A largely helical protein surface poses an awkward chemical problem: nonpolar side chains sit next to polar and charged ones, and a binder has to make a better partner for that mixture than water does. The surface here belonged to a resolvase/invertase-type recombinase catalytic domain-containing protein from Clostridia, and the binder was a 94-residue helical minibinder. All structures and outcomes below were computed rather than measured, so real binding may differ.

Target sequence: MGQGKRAWIYCAIDAPEDRNGALKSQFKQLIDYGEQMGFELVGSSSDVGTTPLWNRNGFRHFIEAVQKEQIDVLLIVNRGRLSRSSMQLARFQILQESYDVDAYSPLEGKIEFGS

Starting binder sequence: SWRLRLAQALDRIVSPLERYVAANPKLPLGTIAEILSILFAIAARLVKEYNELDAMPPRGERHRRDIRRLMRFIKSIFKRTFRLIMKLNKRQRQ

Co-folded model of the target and the binder:
């Protein structure tokens, strides 16, 4: 069980604006999932548009919290919310290793980014 | 290939830096900043070369295997580079 783990919710869409409520829908789904898993929500952020992952303002807020050692778990609806770039995901994998941060998705469970 | 020689050259920069950082747990902040600048430049170049290889159409099965082997080598150096970046970043916070 993931009880007591500190979770950050991250929501993202490729569109420049959220005209259909997709960010709110992601957030609601991830809140529900975090409660089911026993995670403690400690922060959240979101991004719109196609900015590369490590340049996104919302993602950088998550990174800042990770660097302060405040985060155990990242919640996203699927791995596509991060990046399709193998090198951007490799960088994220190093962050995970360095700070012991796991990623979870309601659809995928614990996400393992490849080697 | 010239990309392989470039990757090998970057690896020869990263390896001594790994050993230097490991041997010197109390580096001055200015030295850390200089090393980070070098590591970020190396990381940026490795991303560029990886993406170009990924976009390259293979001319046959051997060429595909050579491309994939080089991409794995580049990715390995990139991971080591960022692992060192994260280690140095943690020292700045301590």
């Amino acid at each position: 069980m993931g009880q007591g783990k500190r979770a950050w919710i991250y929501c993202a869409i490729d569109a420049p604006e959220d005209r259909n409520g997709a960010l709110k829908s992601q957030f609601k789904q991830l809140i529900d999932y975090g409660e089911q898993m026993g995670f403690e929500l400690v922060g959240s952020s979101s991004d719109v548009g196609t900015t590369p992952l490590w340049n996104r303002n919302g993602f950088r807020h998550f990174i800042e919290a990770v660097q302060k050692e405040q985060i155990d778990v990242l919640l996203i609806v699927n791995r596509g919310r991060l990046s399709r770039s193998s090198m951007q995901l490799a960088r994220f994998q190093i962050l995970q290793e360095s700070y012991d941060v796991d990623a979870y998705s309601p659809l995928e469970g614990k996400i393992e980014f490849g080697s | 290939s010239w990309r392989l020689r470039l990757a090998q050259a970057l690896d020869r920069i990263v390896s001594p830096l790994e050993r230097y950082v490991a041997a010197n747990p109390k580096l001055p902040l200015g030295t850390i900043a200089e090393i980070l600048s070098i590591l970020f430049a190396i990381a940026a170049r490795l991303v560029k070369e990886y993406n170009e290889l990924d976009a390259m159409p293979p001319r046959g099965e051997r060429h595909r295997r050579d491309i994939r082997r080089l991409m794995r080598f580049i990715k390995s150096i990139f991971k080591r580079t960022f692992r060192l970046i994260m280690k140095l970043n943690k020292r700045q916070r301590q």

Each candidate was made from, and compared with, the best design available at that point, which I call the parent sequence.

The first candidate carried R83L in helix 3 of the binder, where Arg83 lay against target Ile94 and formed a salt bridge with target Glu97. With this mutation, binding was expected to fall far below that of the parent sequence. No reliable bound arrangement emerged. Leucine can offer nonpolar contact but cannot pair with a carboxylate, so losing the salt bridge was a plausible cause.

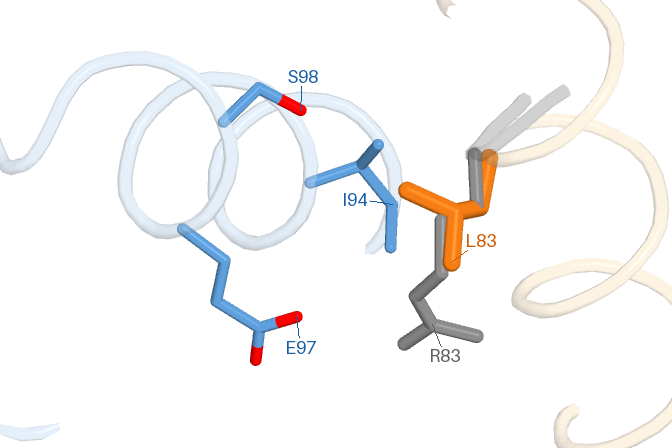
R83L near target Ile94, Glu97 and Ser98, with the old side chain in gray, the new one in orange and target residues in blue. Throughout, dashed lines are the polar contacts of just the one model drawn; the discussion ignores those that don't recur across predictions.

K79N and R93Q came together in helix 3. Binder Lys79 had touched target Ala90 and Ile94 and hydrogen-bonded to Gln93, while binder Arg93 had hydrogen-bonded to target Gln67. Predicted recognition of the target was much poorer than in the parent sequence. The binder shifted, bringing Asn79 to target Lys24 and its own Gln93 to target His61, and its Tyr50 and Lys75 lost their hydrogen bonds to target Ser86. The shorter, neutral side chains may have been unable to reach the old partners, though neither mutation could be blamed individually.

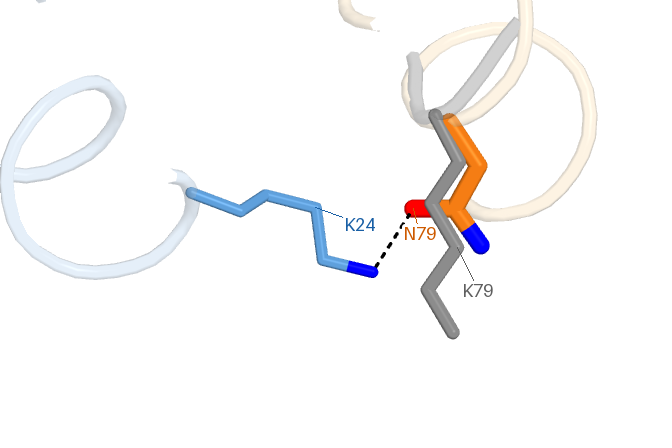
K79N beside target Lys24, with the old binder laid onto the new pose.

Y50H changed binder Tyr50 in helix 2, which hydrogen-bonded to target Ser86 and rested against both Ser86 and Met87. The mutation was expected to lower affinity sharply. The binder could no longer be placed with confidence, which left no new contacts to show why the smaller, more polar ring fared so badly in this background.

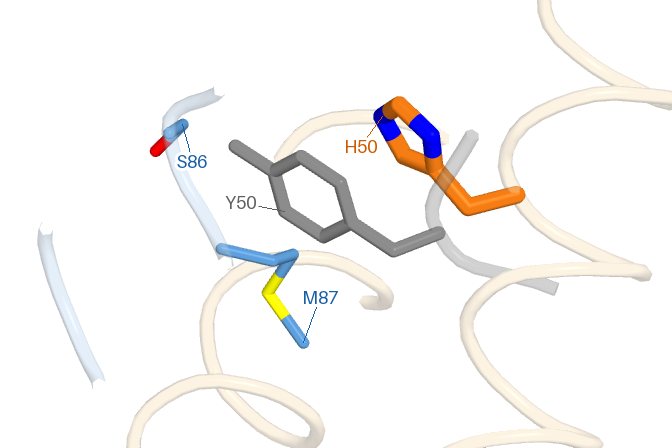
Y50H near target Ser86 and Met87, with the variant laid onto the earlier design's pose.

Another candidate combined L46S in helix 2 with R93Y in helix 3. Binder Leu46 had only grazed target Met87, and Arg93 had bonded to target Gln67. Affinity was estimated to be far lower than that of the parent sequence, and no dependable complex was obtained. Serine might have weakened the binder's own helical packing, or tyrosine might have suited Gln67 poorly, but the effects were not separated.

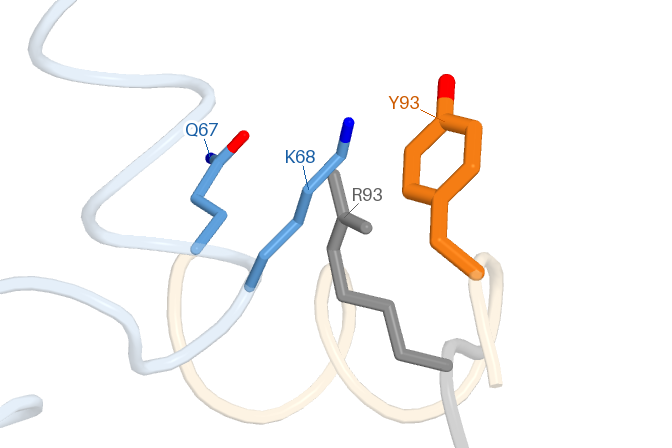
R93Y near target Gln67 and Lys68, with the variant superimposed on the earlier design's pose.

F82H replaced binder Phe82, a helix 3 ring lying against target Arg91 and Ile94. As modelled, this candidate engaged the target much less strongly than the parent sequence did, and its position was uncertain. Isoleucine and the hydrocarbon stem of arginine make a greasy surface, which probably suited phenylalanine better than a polar side chain.

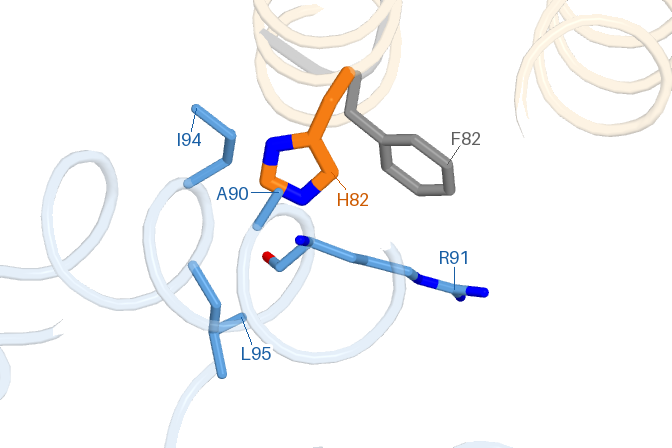
F82H overlaid on the earlier design's pose, with target Ala90, Arg91, Ile94 and Leu95.

M86F and N89Q were paired farther along helix 3. Binder Met86 had touched target Ser98, while Asn89 had no consistent partner. Binding was predicted to be much stronger than that of the parent sequence. Phe86 spread across target Ile94, Leu95, Ser98 and Tyr99, and Gln89 hydrogen-bonded to target Gln67, although binder Phe82 lost contact with Ile94. The broad ring probably buried more nonpolar surface, and glutamine's extra methylene may have brought its amide within reach. Neither was tested alone, and both were carried forward in the new parent sequence.

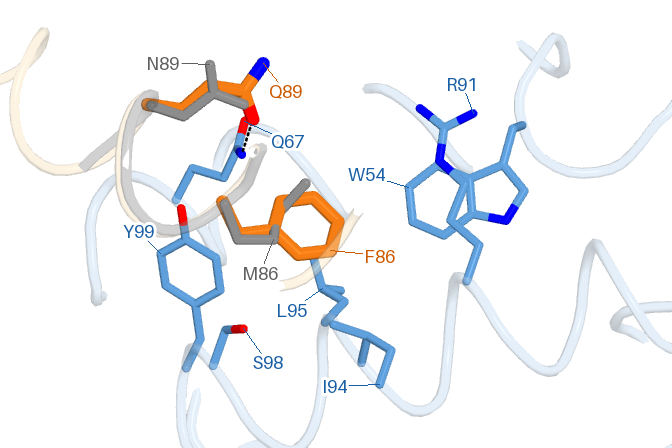
M86F and N89Q among target residues including Gln67, Ile94, Leu95, Ser98 and Tyr99.

V47E altered binder Val47, a helix 2 residue in contact with target Met87. With this mutation, binding was expected to increase relative to the parent sequence. Glu47 kept the Met87 contact and added a hydrogen bond to target Gln88, while binder Phe82 regained target Ile94. The bond need not have been the cause, since an acidic side chain might simply have suited this partly polar edge better than valine. V47E joined M86F and N89Q in the parent sequence.

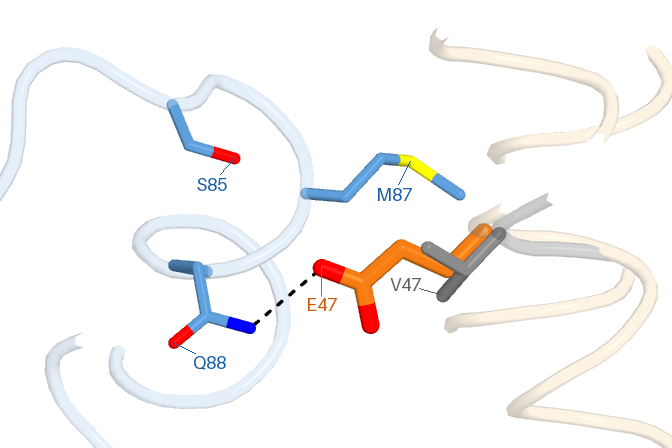
V47E beside target Ser85, Met87 and Gln88.

Y50F removed the hydroxyl from binder Tyr50, a hydrogen-bonding partner of target Ser86. Predicted recognition was about equal to that of the parent sequence, which was retained. Phe50 still leaned on target Ser86 and Met87 without the bond, suggesting that the hydroxyl contributed little in this background.

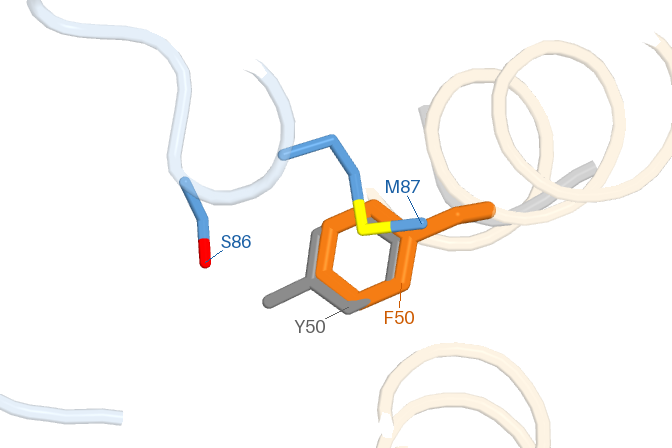
Y50F beside target Ser86 and Met87.

K48R was then combined with Y50H in helix 2. Binder Lys48 had no lasting target contact, whereas Tyr50 met target Ser86 and Met87. The pair was expected to leave affinity essentially intact and was not adopted. Arg48 found no regular partner, and His50 touched only Met87. Y50H had been very costly in the starting design, so the improved interface may have become less dependent on this position, although compensation by K48R was not excluded.

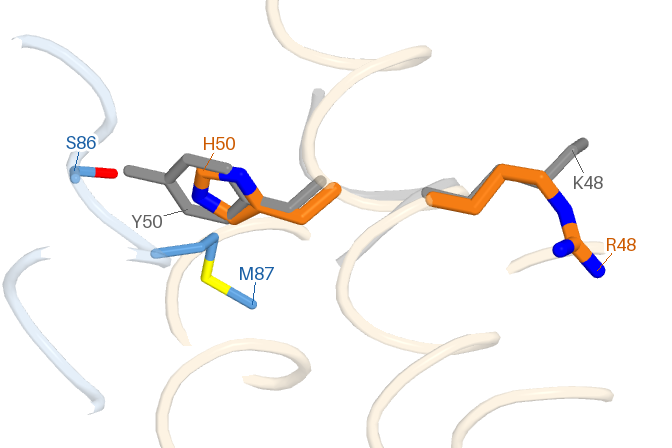
The Y50H and K48R candidate, with target Ser86 and Met87.

K75H changed binder Lys75 in helix 3, which hydrogen-bonded to target Ser86 and touched Met87. Affinity was estimated to be close to that of the parent sequence, so lysine stayed. His75 sat against target Met87 and Ala90 without the Ser86 bond, and binder Lys79 lost its bond to target Gln93. Exposed hydrogen bonds compete with water, which may explain why these cost so little to lose.

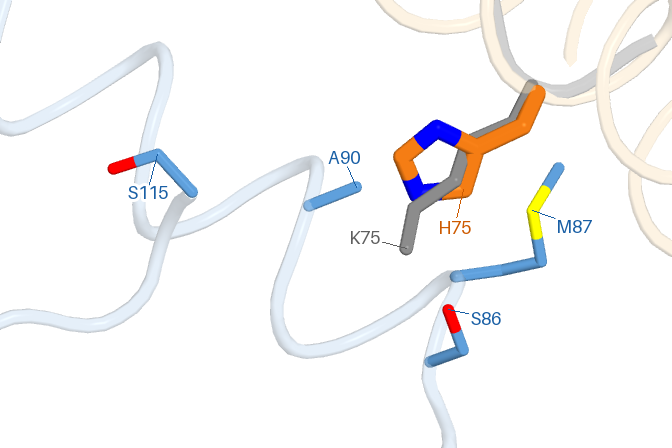
K75H with target Ser86, Met87, Ala90 and Ser115.

Y50Q put a flexible amide in place of the binder ring that contacted target Ser86 and Met87. In the prediction, this candidate engaged the target about as strongly as the parent sequence did, and it was not kept. Gln50 retained only the Met87 contact, so this parent apparently did not need an aromatic residue there.

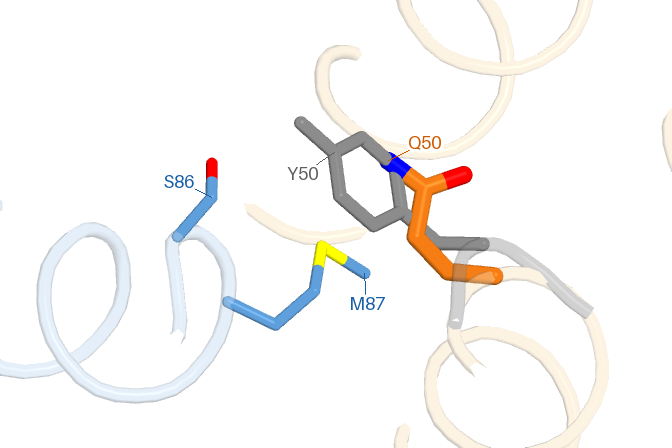
Y50Q next to target Ser86 and Met87.

E47D shortened binder Glu47, which touched target Met87 and bonded to Gln88. Computed binding was on par with that of the parent sequence, and glutamate remained. Asp47 merely brushed Met87 and made no bond to Gln88. The earlier gain over valine therefore seemed more likely to reflect charge or polarity than that particular bond.

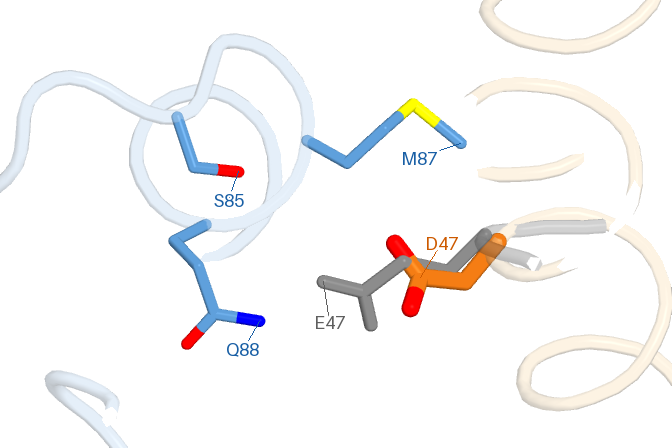
E47D near target Ser85, Met87 and Gln88.

Y20F in helix 1 came with F40K in helix 2. Binder Tyr20 had no stable target partner, and Phe40 only skimmed target Arg91. With both mutations, binding was expected to stay roughly level, and the parent sequence was unchanged. Neither new residue made a persistent contact, consistent with both lying outside the main interface.

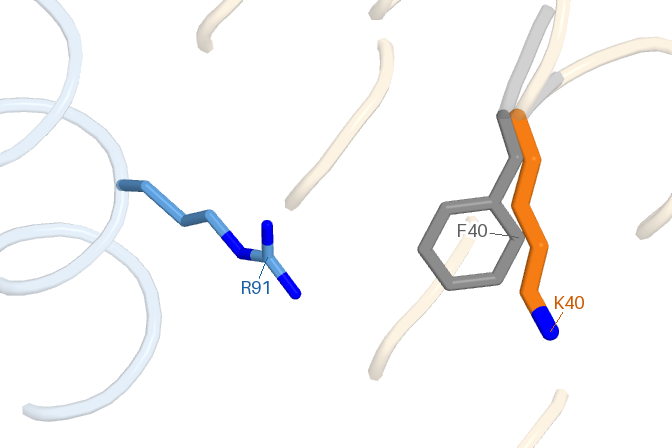
F40K with target Arg91.

P16V in helix 1 and R68E in helix 3 changed binder residues that had no regular contact with the target. Modelled recognition was much the same as in the parent sequence, and neither was carried forward. Val16 and Glu68 also stayed clear, which probably explained why removing a proline and reversing a charge mattered so little.

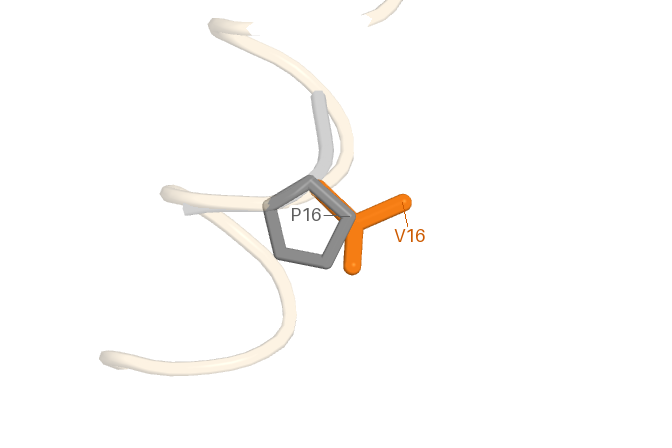
P16V, with no target residue close enough to be drawn.

R68E was also tried alone, replacing the same unengaged binder arginine. It was expected to leave affinity about where it was, and the parent sequence stood. Glu68 again found no target partner, making it unlikely that the preceding pair had concealed large, opposing effects.

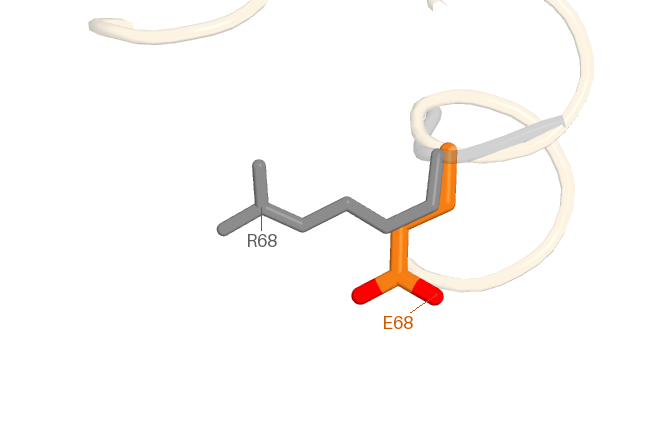
R68E, with no target residue near enough to show.

E47D was next paired with F82Q. Binder Glu47 had contacted target Met87 and Gln88, and Phe82 had covered target Arg91 and Ile94. Affinity was estimated to be lower than that of the parent sequence. Asp47 kept only Met87, Gln82 still reached Arg91 and Ile94, and binder Arg93 lost a hydrogen bond to the backbone of target Gln67. Since E47D alone had been neutral, F82Q was the likelier cause: an amide can touch the same surface as a phenyl ring without the same hydrophobic benefit.

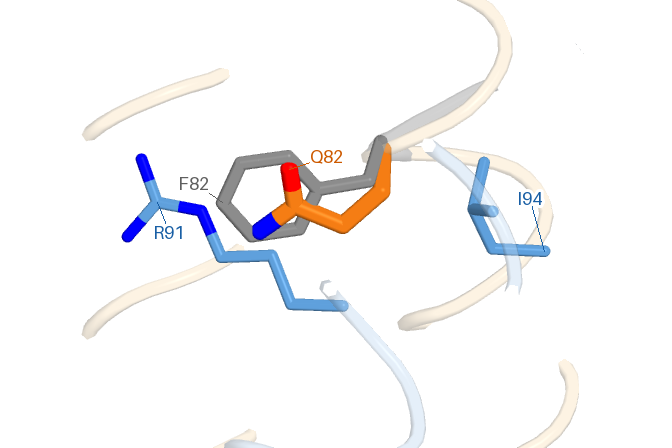
F82Q against target Arg91 and Ile94.

F78W enlarged binder Phe78, which sat in helix 3 against target Met87, Ala90 and Arg91. This candidate was predicted to engage the target far less strongly than the parent sequence did. Trp78 kept Met87 and Arg91 and even hydrogen-bonded to the Met87 backbone, but it left Ala90. Binder Lys79 also lost its bond to target Gln93, and Phe82 parted from target Ile94. The bulkier ring probably disturbed the fit of its neighbors by more than a new bond could repay.

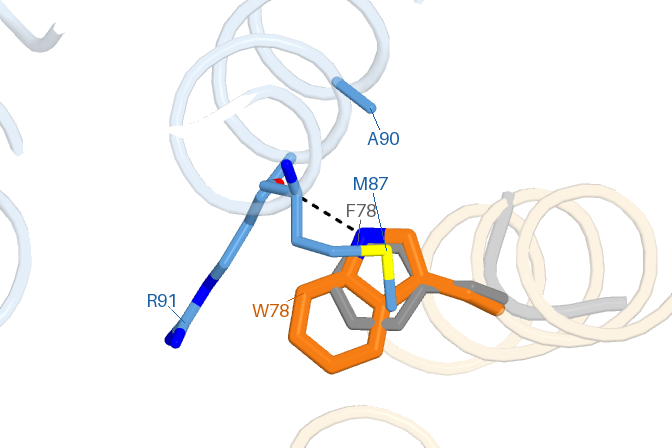
F78W with target Met87, Ala90 and Arg91.

K75H and K79Y changed successive turns of helix 3. Binder Lys75 had contacted target Ser86 and Met87, while Lys79 had lain across target Ala90 and Ile94 and bonded to Gln93. Predicted binding was weaker than that of the parent sequence. His75 touched only Ala90, and Tyr79 kept Ile94 but gave up Ala90 and Gln93 for a hydrogen bond to target Glu97. K75H alone had been tolerated, which pointed to K79Y or the combination. A rigid, neutral ring may have fitted less well than a flexible cation near that acidic residue.

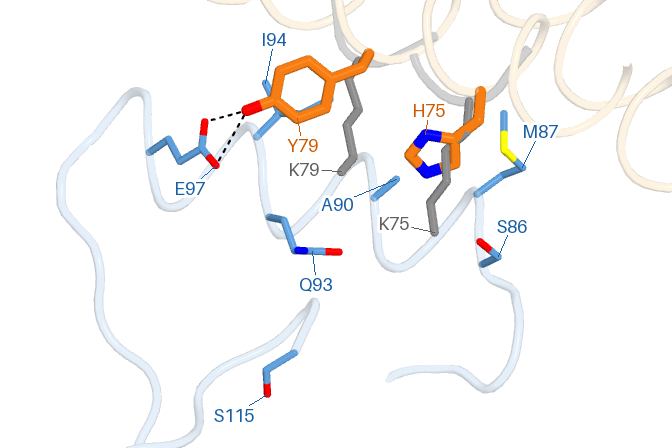
K79Y and K75H among target residues including Ser86, Met87, Ala90, Gln93, Ile94 and Glu97.

The best design overall carried V47E, M86F and N89Q. It was predicted to bind far better than the starting design, and its interface was modelled with confidence.

Final binder sequence: SWRLRLAQALDRIVSPLERYVAANPKLPLGTIAEILSILFAIAARLEKEYNELDAMPPRGERHRRDIRRLMRFIKSIFKRTFRLIFKLQKRQRQ

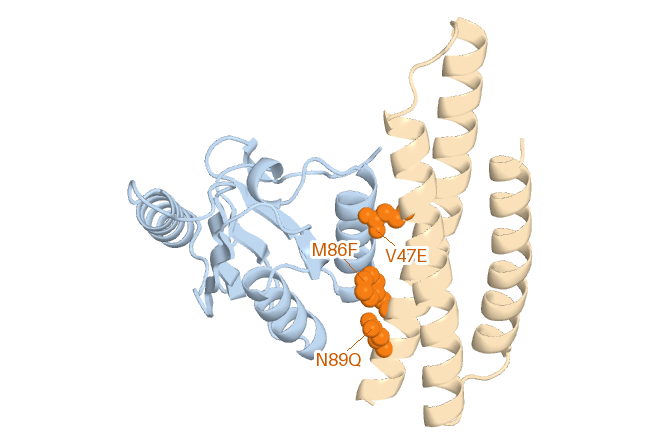
The whole final complex, with the target in pale blue, the binder in pale orange and the side chains that differ from the start as orange spheres.

Taken together, the predictions favored a nonpolar stripe on binder helix 3, with Phe78, Phe82 and Phe86 covering the target helix from Met87 to Tyr99. Long polar side chains flanked it: binder Lys79 reached target Gln93, Arg83 paired with target Glu97, Lys90 bonded to the backbone of target Ser98, and Gln89 and Arg93 met target Gln67. Phe86 and Gln89 were supported only as a pair, and Lys90 was never varied.

At the other end of the site, the predictions preferred either acidic residue to valine at binder position 47, while positions 50 and 75 accepted the substitutions tried in the improved parent. They argued against leucine in place of binder Arg83, polar residues at 82 and tryptophan at 78, and every candidate that replaced Lys79 or Arg93 also fared worse, though always alongside another mutation. A well-fitted set of phenyl rings with a salt bridge beside it appeared to matter more than any single exposed hydrogen bond.